Client: The target is an ACB domain-containing protein from bacteria, and the binder is a nanobody. Residues are numbered sequentially along each chain.
Target sequence: MTTLPSPGTKTFPEDSLEKKCYNFVETLEKYIPIPNERYRLAFNLYRFKKGEGDPPAVILKSAKIKFENIGEKELAALIDEGIKDF
Starting nanobody: QVQLVETGGGLVQAGGSLRLSCVASGGTSNILTMGWFRQAPGKERDFVAGIIIKDGDTYYQDSVKGRFTISRDNAKNTVYLQMNSLKPEDTAVYYCKANYSSSSSGSWLTDVWGRGTLVTVSS

The predicted pose of the binder on its target:
Amino acid sequence: MTTLPSPGTKTFPEDSLEKKCYNFVETLEKYIPIPNERYRLAFNLYRFKKGEGDPPAVILKSAKIKFENIGEKELAALIDEGIKDF
Amino acid sequence: QVQLVETGGGLVQAGGSLRLSCVASGGTSNILTMGWFRQAPGKERDFVAGIIIKDGDTYYQDSVKGRFTISRDNAKNTVYLQMNSLKPEDTAVYYCKANYSSSSSGSWLTDVWGRGTLVTVSS
């Protein structure tokens, strides 16, 4: 059972926020190899559109800080770079 | 775990001001962000303002920018929403929300919501 949608069970338009979010988190696979963890990040990014979550910039900034705090500097830098696209 | 309690809602005339408070308790060292959302009757809940707890960066919905200010007192685990120049369209239930990371699970972004406090702005 999963509590989050996966890319394989939903179709998102190419220009949608959802697709953009899933594409972004797939670039992080080297550092976040477990798909459900990447999908959880994607979900938190696009849930903003439905009025249920923070803006993507808020989520990505908090994720960057979290990963810096635990020494994952390369991952944090990739996340920080991604903020510009959101 | 993390619990949020809002206070400060009430009835105010247009042009007036209110200050909302949200006190966090339980596991507060894991809180990454805090923020305010609102839900007007018949509408979806909308983001109002947010703050990154560690560095103090703030974010605002365009319709409240310049009128509302989010701030924090980390020693008290409290965030505030100062609402100035209130308009009838600001009438809503205002919810405090926190994102936090549980160290005991793979989930690193978990939401918790307060019970809400009603703000009514009369014309």
Where does the nanobody sit on the target?

Consultant: On a mostly helical face with a neighbouring loop. The loop gives Gly53, Asp54 and Pro55, which meet the binder's framework residues Phe37 and Phe47. The helices offer greasy residues such as Leu41, Val58, Ile59 and Phe67 among many charged ones, including Arg47, Lys61 and Lys66. In the binder, CDR2 brings Asp55 and Asp57 to target Lys61, while CDR3 brings Trp108 to Leu41, Ala63 and Phe67. Both the structures and the outcomes here are computed: a model's scoring of the interface, not a laboratory measurement, decides how each mutant is labelled.

Client: Start in CDR2, with D57N. What does that mutant do?

Consultant: Predicted affinity decreases, so the starting design remains the best design so far. Asp57 forms a salt bridge with target Lys61. Asn57 is close in size but neutral, and the model doesn't settle on a position for it. The likely reason is the lost charge, since a neutral side chain cannot form a salt bridge with a lysine.

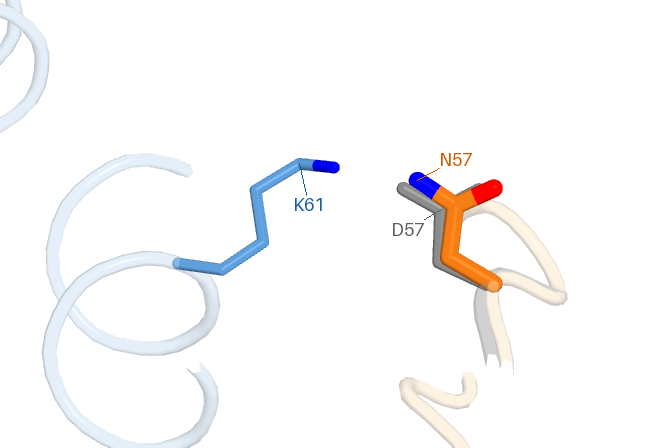
D57N with target Lys61, the mutant laid onto the earlier pose; the old side chain is gray, the new one orange and the target blue. Only one of the repeated predictions is pictured each time, with dashes for its possible hydrogen bonds; the text counts only contacts that most of the models share.

Client: And D57E, at the same position?

Consultant: The modelled interaction holds steady, and the starting design stays in place. Glu57 keeps the salt bridge with target Lys61. Glutamate is one carbon longer than aspartate but carries the same negative charge, which probably explains why so little changes. Beside the Asn57 result, this suggests that charge matters more here than exact length.

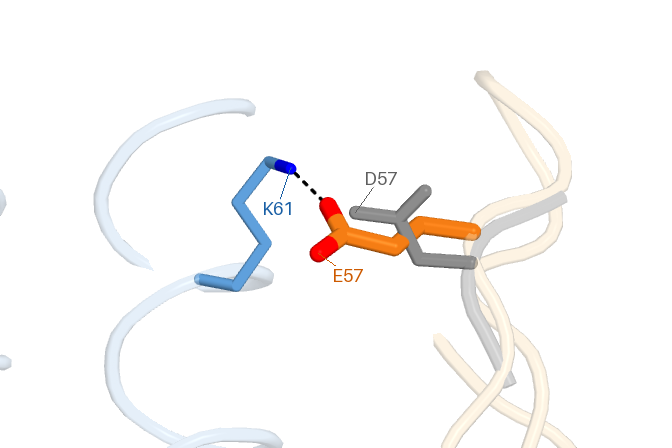
D57E in CDR2, with target Lys61.

Client: What about the double mutant D57G + Y59R, also in CDR2?

Consultant: The modelled interaction gets weaker, and the mutant is not carried forward. Before the change, Asp57 pairs with target Lys61 and Tyr59 rests against target Ala57 and Val58. Afterwards, neither Gly57 nor Arg59 is placed with any confidence. Glycine has no side chain with which to replace the salt bridge, so that loss may contribute, but this pair alone cannot divide the blame between the two mutations.

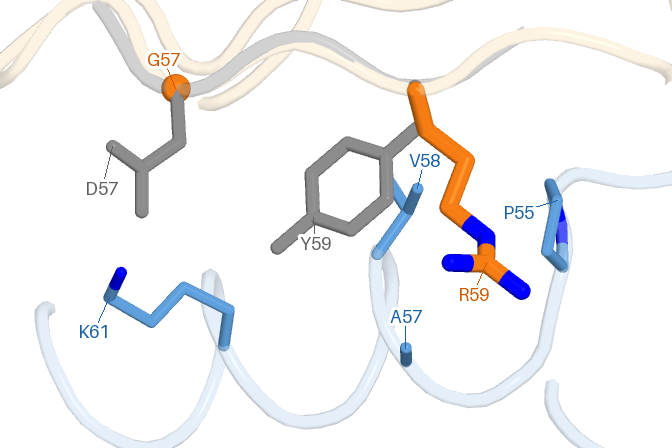
D57G + Y59R laid onto the earlier pose, with target Pro55, Ala57, Val58 and Lys61.

Client: Then take position 59 by itself, with Y59D.

Consultant: Here too predicted affinity decreases, and the starting design is kept. Tyr59 lies against target Ala57 and Val58, two nonpolar residues. Asp59 has no reliable modelled position. A small, charged side chain is probably a poor substitute for a large aromatic one on a greasy patch, even with Lys61 in the neighbourhood.

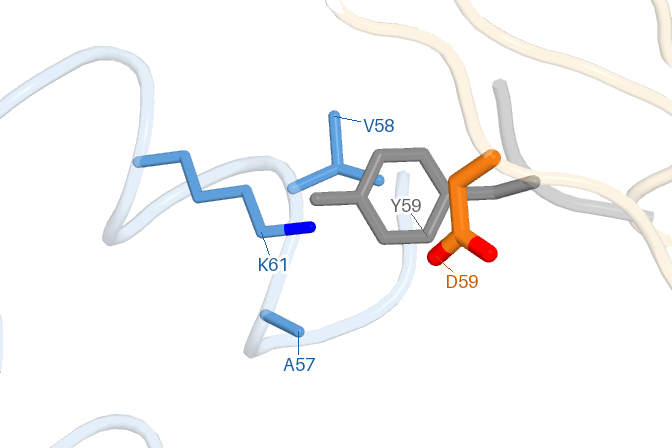
Y59D in CDR2, with target Ala57, Val58 and Lys61.

Client: Moving to CDR3, what does S105R do?

Consultant: It increases predicted affinity and becomes the best design so far. Ser105 has no lasting contact with the target in the starting design. Arg105 forms a salt bridge with target Glu72, hydrogen-bonds through its side chain to the backbone of Tyr31, and lies against Phe67 and Glu72. A long, positive side chain suits an acidic partner that serine does not engage, which plausibly accounts for the gain. Arg105 is carried forward.

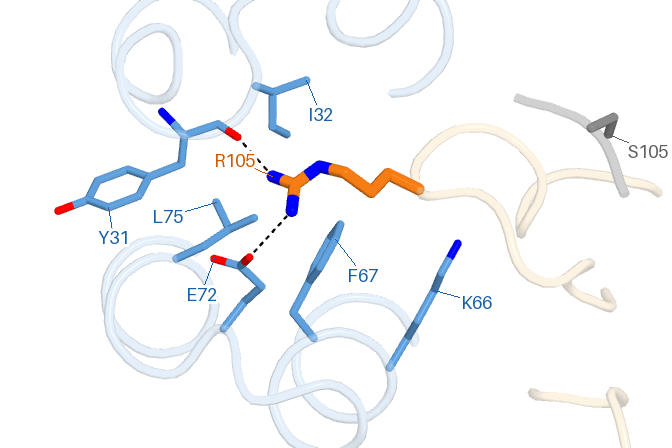
S105R, with the old binder laid onto the new pose, near target Tyr31, Ile32, Lys66, Phe67, Glu72 and Leu75.

Client: With Arg105 in place, what happens with I52L + D57R in CDR2?

Consultant: There is a large drop in predicted affinity, and the best design so far is unchanged. Ile52 sits against target Val58 and Lys61, and Asp57 holds its salt bridge with Lys61. In the mutant, neither Leu52 nor Arg57 has a dependable position. Arg57 would put a positive charge where a negative one meets a lysine, so repulsion is a reasonable suspicion. The share due to Leu52 cannot be separated.

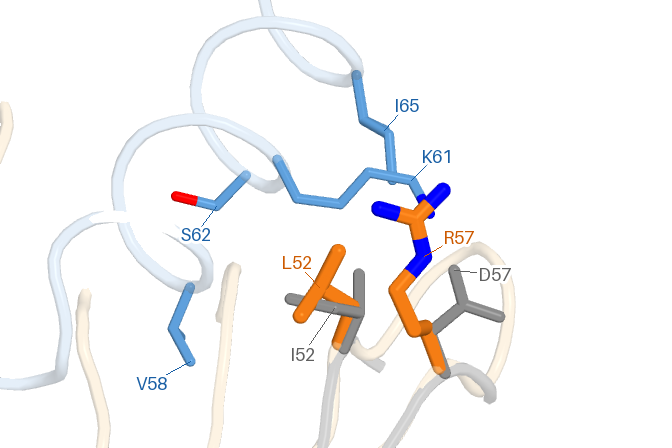
I52L + D57R laid onto the earlier pose, with target Val58, Lys61, Ser62 and Ile65.

Client: Next door to Arg105 is a glycine. What about G106P?

Consultant: The modelled interaction weakens, so Gly106 stays. Gly106 makes only slight contact with target Glu37 and Arg40. Pro106 gains packing on Leu41 and Phe67, and the backbone of Ser103 picks up a hydrogen bond to Lys66. Yet Arg105 swings its salt bridge from Glu72 to Glu37 and loses its contacts with Tyr31 and Phe67. Proline is rigid, so it may disturb the loop around Arg105, and the new contacts do not make up for that in the prediction.

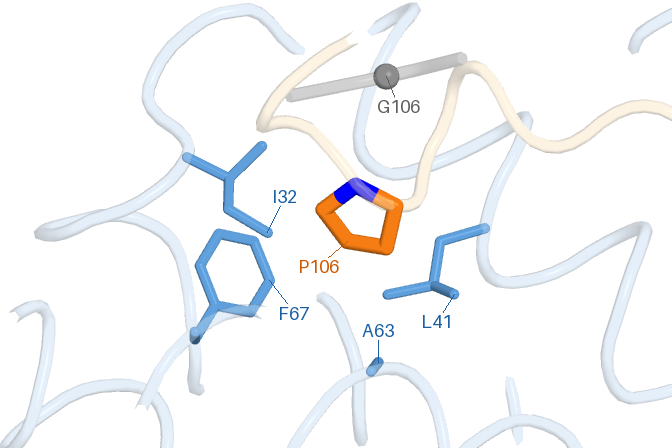
G106P, with the old binder laid onto the new pose, near target Ile32, Leu41, Ala63 and Phe67.

Client: And in CDR1, T33N?

Consultant: Predicted affinity increases again, and Asn33 joins Arg105 in the best design so far. Thr33 rests on target Val58. Asn33 keeps that contact and adds a hydrogen bond to target Ser62, a polar match that probably helps. Elsewhere, the backbone of Trp108 gains a hydrogen bond to Lys66, while Arg105 loses its packing on Phe67.

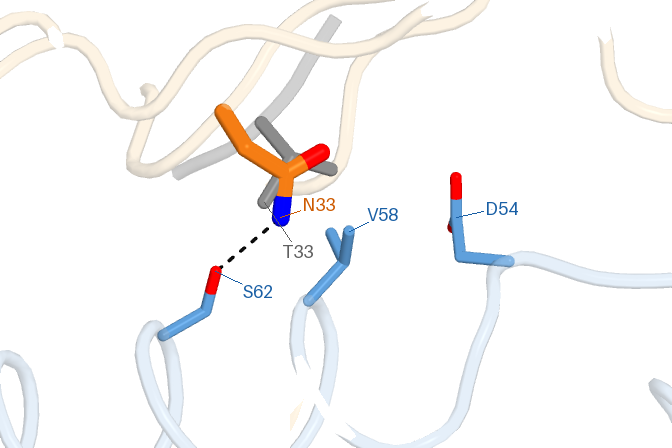
T33N in CDR1, with target Asp54, Val58 and Ser62.

Client: Back to position 106, this time with G106Y.

Consultant: No real change in the modelled interaction, so the mutant is not adopted. In place of glycine's faint contact with target Glu37 and Arg40, Tyr106 lies against Glu37, and the backbone of Ser102 gains a hydrogen bond to Lys66. The extra contacts do not translate into a better prediction, and nothing in them says why.

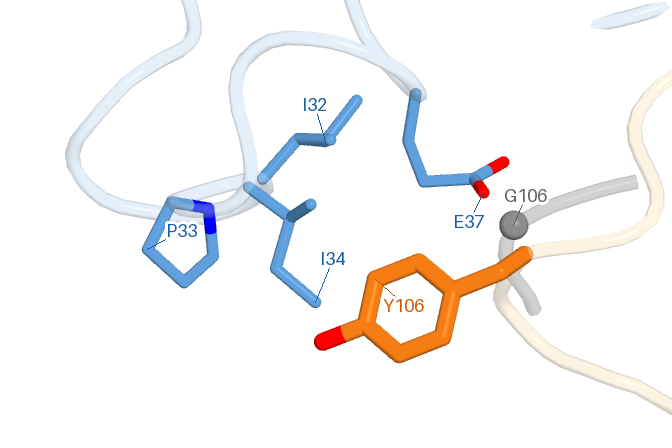
G106Y in CDR3, with target Ile32, Pro33, Ile34 and Glu37.

Client: What does I52L + L109K do, one mutation in CDR2 and one in CDR3?

Consultant: The modelled interaction becomes much weaker, and the best design so far stands. Leu52 keeps contact with target Lys61 but loses Val58. Lys109 trades Leu109's packing on Ser62 for contact with Ile59 and a salt bridge with Asp54. Other losses are heavier: Asp55 no longer pairs with Lys61, nor Asp111 with Arg47, and Asp111 now sits near Asp54, which is also negative. Losing two established charge pairs may outweigh the one gained, but which mutation is responsible remains open.

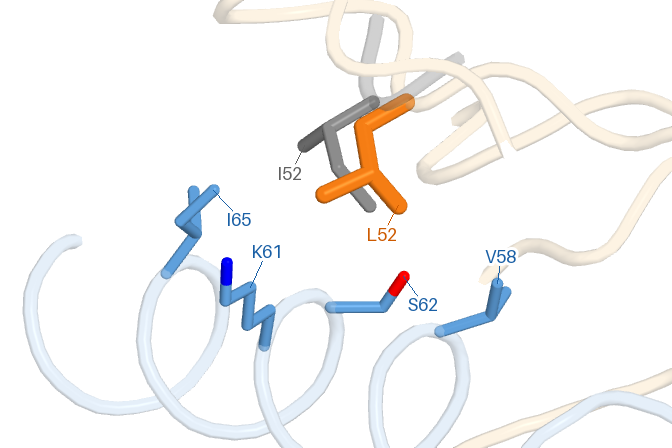
The I52L part of I52L + L109K, with target Val58, Lys61, Ser62 and Ile65.

Client: How about S104L, in CDR3?

Consultant: Predicted affinity is essentially level, and Ser104 is retained. Ser104 only brushes target Lys66. Leu104 packs on Ile70, and its backbone hydrogen-bonds to Lys66, while the backbone of Trp108 gives up its own hydrogen bond to that same lysine. The gain and the loss may roughly cancel.

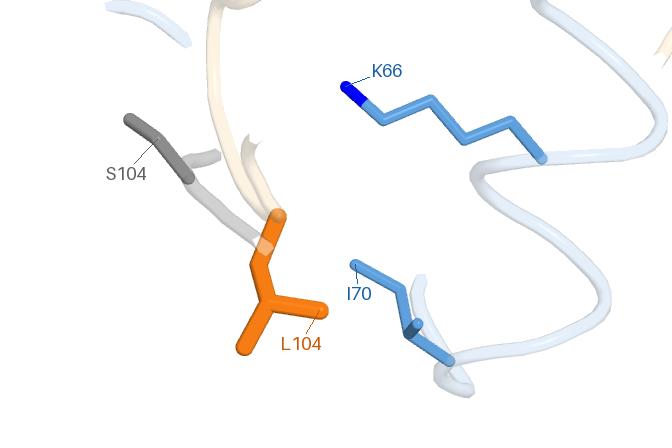
S104L in CDR3, with target Lys66 and Ile70.

Client: Trp108 looks central. What does W108H do?

Consultant: It leaves the prediction about where it was, and Trp108 is kept. Trp108 packs on target Ile32, Glu37, Leu41, Ala63 and Phe67, and also hydrogen-bonds to the backbones of Glu37 and, through its own backbone, to Lys66. His108 has a far smaller set: packing on Arg40 and a hydrogen bond to it. So many lost contacts would suggest a decline, and the contacts do not explain why none is predicted.

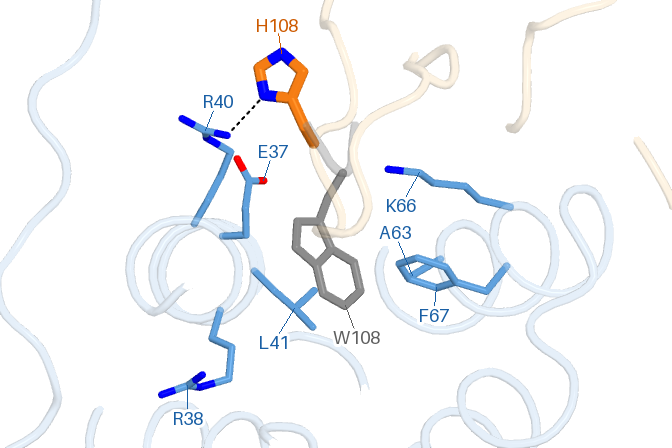
W108H in CDR3, with target Glu37, Arg38, Arg40, Leu41, Ala63, Lys66 and Phe67.

Client: And L32Q, in CDR1?

Consultant: Predicted affinity falls, so Leu32 remains. Leu32 packs on target Ser62, whereas Gln32 hardly meets it. Two contacts with Lys66 also vanish: the packing of Ser101 and the backbone hydrogen bond of Trp108. Swapping a greasy side chain for a polar one probably costs packing here, and no new hydrogen bond appears in return.

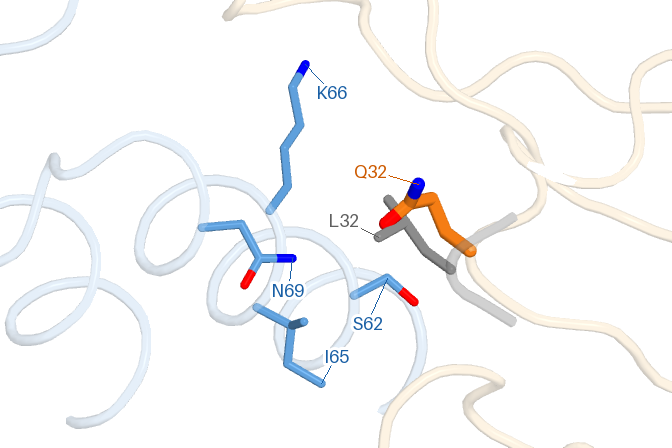
L32Q in CDR1, with target Ser62, Ile65, Lys66 and Asn69.

Client: Position 106 once more, now G106D.

Consultant: The modelled interaction is practically unaltered, and Gly106 stays. Asp106 comes close to target Glu37, another negative charge, and Asp111 nears Asp54 in the same way. Ser101 also loses its packing on Lys66. These changes look unfavourable, yet the prediction hardly registers them, and the contacts give no clear reason.

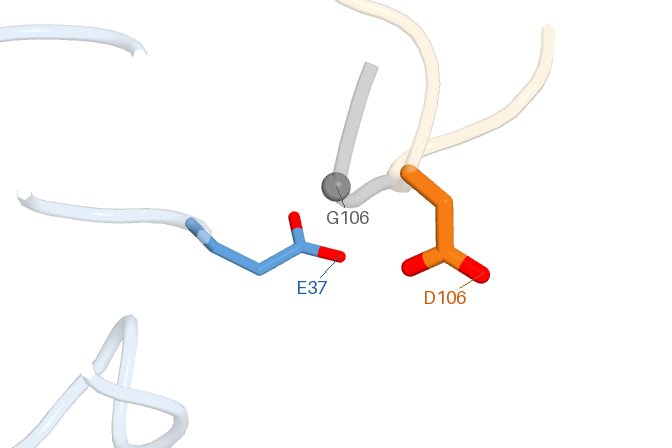
G106D in CDR3, with target Glu37.

Client: What about S101R, near the start of CDR3?

Consultant: Predicted affinity drops sharply, and the mutant is set aside. Ser101 packs on target Lys66, but Arg101 keeps no stable contact with the target, and the backbone hydrogen bond from Trp108 to Lys66 goes too. Arginine and lysine are both positive, so repulsion is a plausible cause.

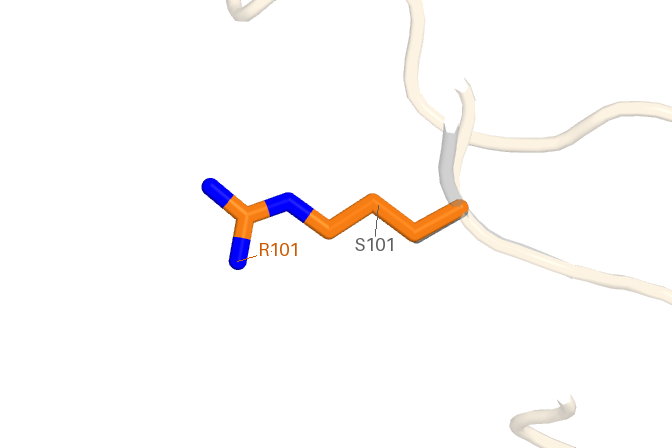
S101R, with the old binder laid onto the new pose; no target residue is close enough to be drawn.

Client: Position 33 now carries asparagine. What does N33W do?

Consultant: The modelled interaction weakens greatly, and Asn33 is kept. Asn33 packs on target Val58 and hydrogen-bonds to Ser62. Trp33 has no trustworthy position in the model. Tryptophan is much bulkier, so it may simply not fit in the space that threonine and asparagine both occupy.

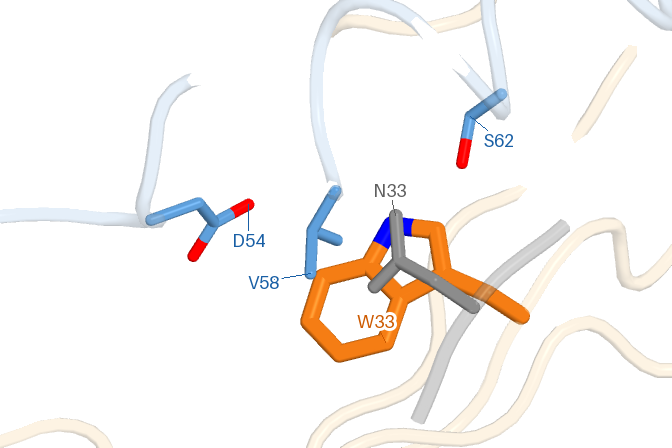
N33W in CDR1, with target Asp54, Val58 and Ser62.

Client: And K54R + G106Y, joining CDR2 and CDR3?

Consultant: The modelled interaction gets stronger, and this mutant becomes the best design so far. Lys54 packs on target Ile65. Arg54 keeps that contact and adds a salt bridge with Glu68, despite lying near the positive Lys64. Tyr106 again packs on Glu37. On the debit side, Trp108 loses its backbone hydrogen bond to Lys66, and Asp111 comes near Asp54. Because G106Y alone makes no real difference, the new salt bridge is a likely contributor, but K54R is not tested alone, so the two may act together.

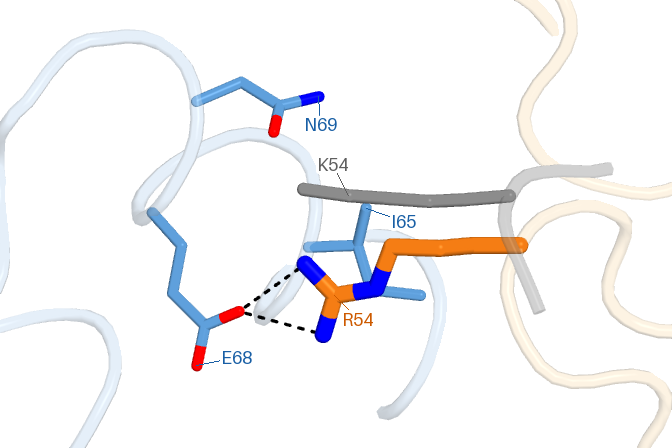
The K54R part of K54R + G106Y, with target Ile65, Glu68 and Asn69.

Client: Which design comes out on top overall?

Consultant: That last mutant, which carries T33N, K54R, S105R and G106Y. Its predicted affinity is far better than the starting design's, though confidence in the modelled interface is only moderate.
Final nanobody: QVQLVETGGGLVQAGGSLRLSCVASGGTSNILNMGWFRQAPGKERDFVAGIIIRDGDTYYQDSVKGRFTISRDNAKNTVYLQMNSLKPEDTAVYYCKANYSSSSRYSWLTDVWGRGTLVTVSS

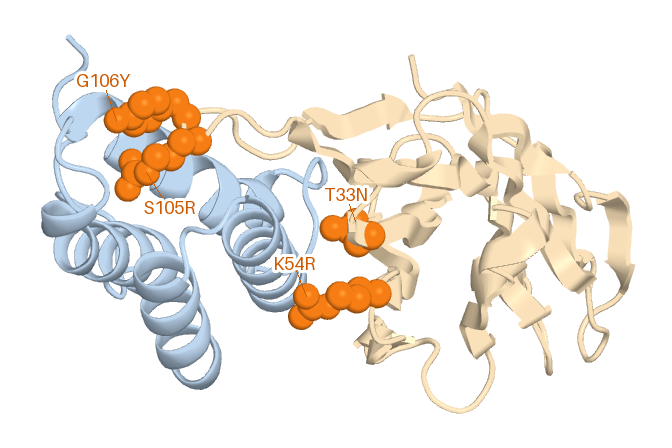
The whole final complex, target pale blue and binder pale orange, with the side chains that differ from the start as orange spheres.

Client: So what does this target want from a binder?

Consultant: The predictions favor matching its charges and keeping its greasy contacts covered. At position 57, facing target Lys61, they call for a negative side chain: Asp and Glu do equally well, Asn does worse, and the mutants with Gly or Arg also decline, though each carries a second mutation. At 105, Arg is favored over Ser, with Glu72 as its partner. At 54, Arg reaching Glu68 is promising but unproven apart from Tyr106.

Position 59 favors an aromatic Tyr over Asp against Ala57 and Val58, and position 32 favors greasy Leu over Gln. Position 33 wants a modest side chain that can touch Val58: Asn, which also bonds to Ser62, beats Thr, and bulky Trp does badly.

Other positions are more forgiving. Position 106 accepts Gly, Tyr or Asp, but Pro is disfavored; 104 accepts Ser or Leu. Even 108 accepts His for Trp, so its many contacts should not be mistaken for proof of importance. Ile52 and Leu109 remain unsettled, because they change only in pairs.

What to avoid is added positive charge near Lys61 or Lys66, as the steep declines with Arg57, in its pair, and Arg101 suggest. The contacts of Phe37, Phe47, Lys97, Asp55 and Asp111 look sensible to preserve, but no mutation tests them directly. All of this is a guide to what the model prefers; whether any of these designs really binds is unknown.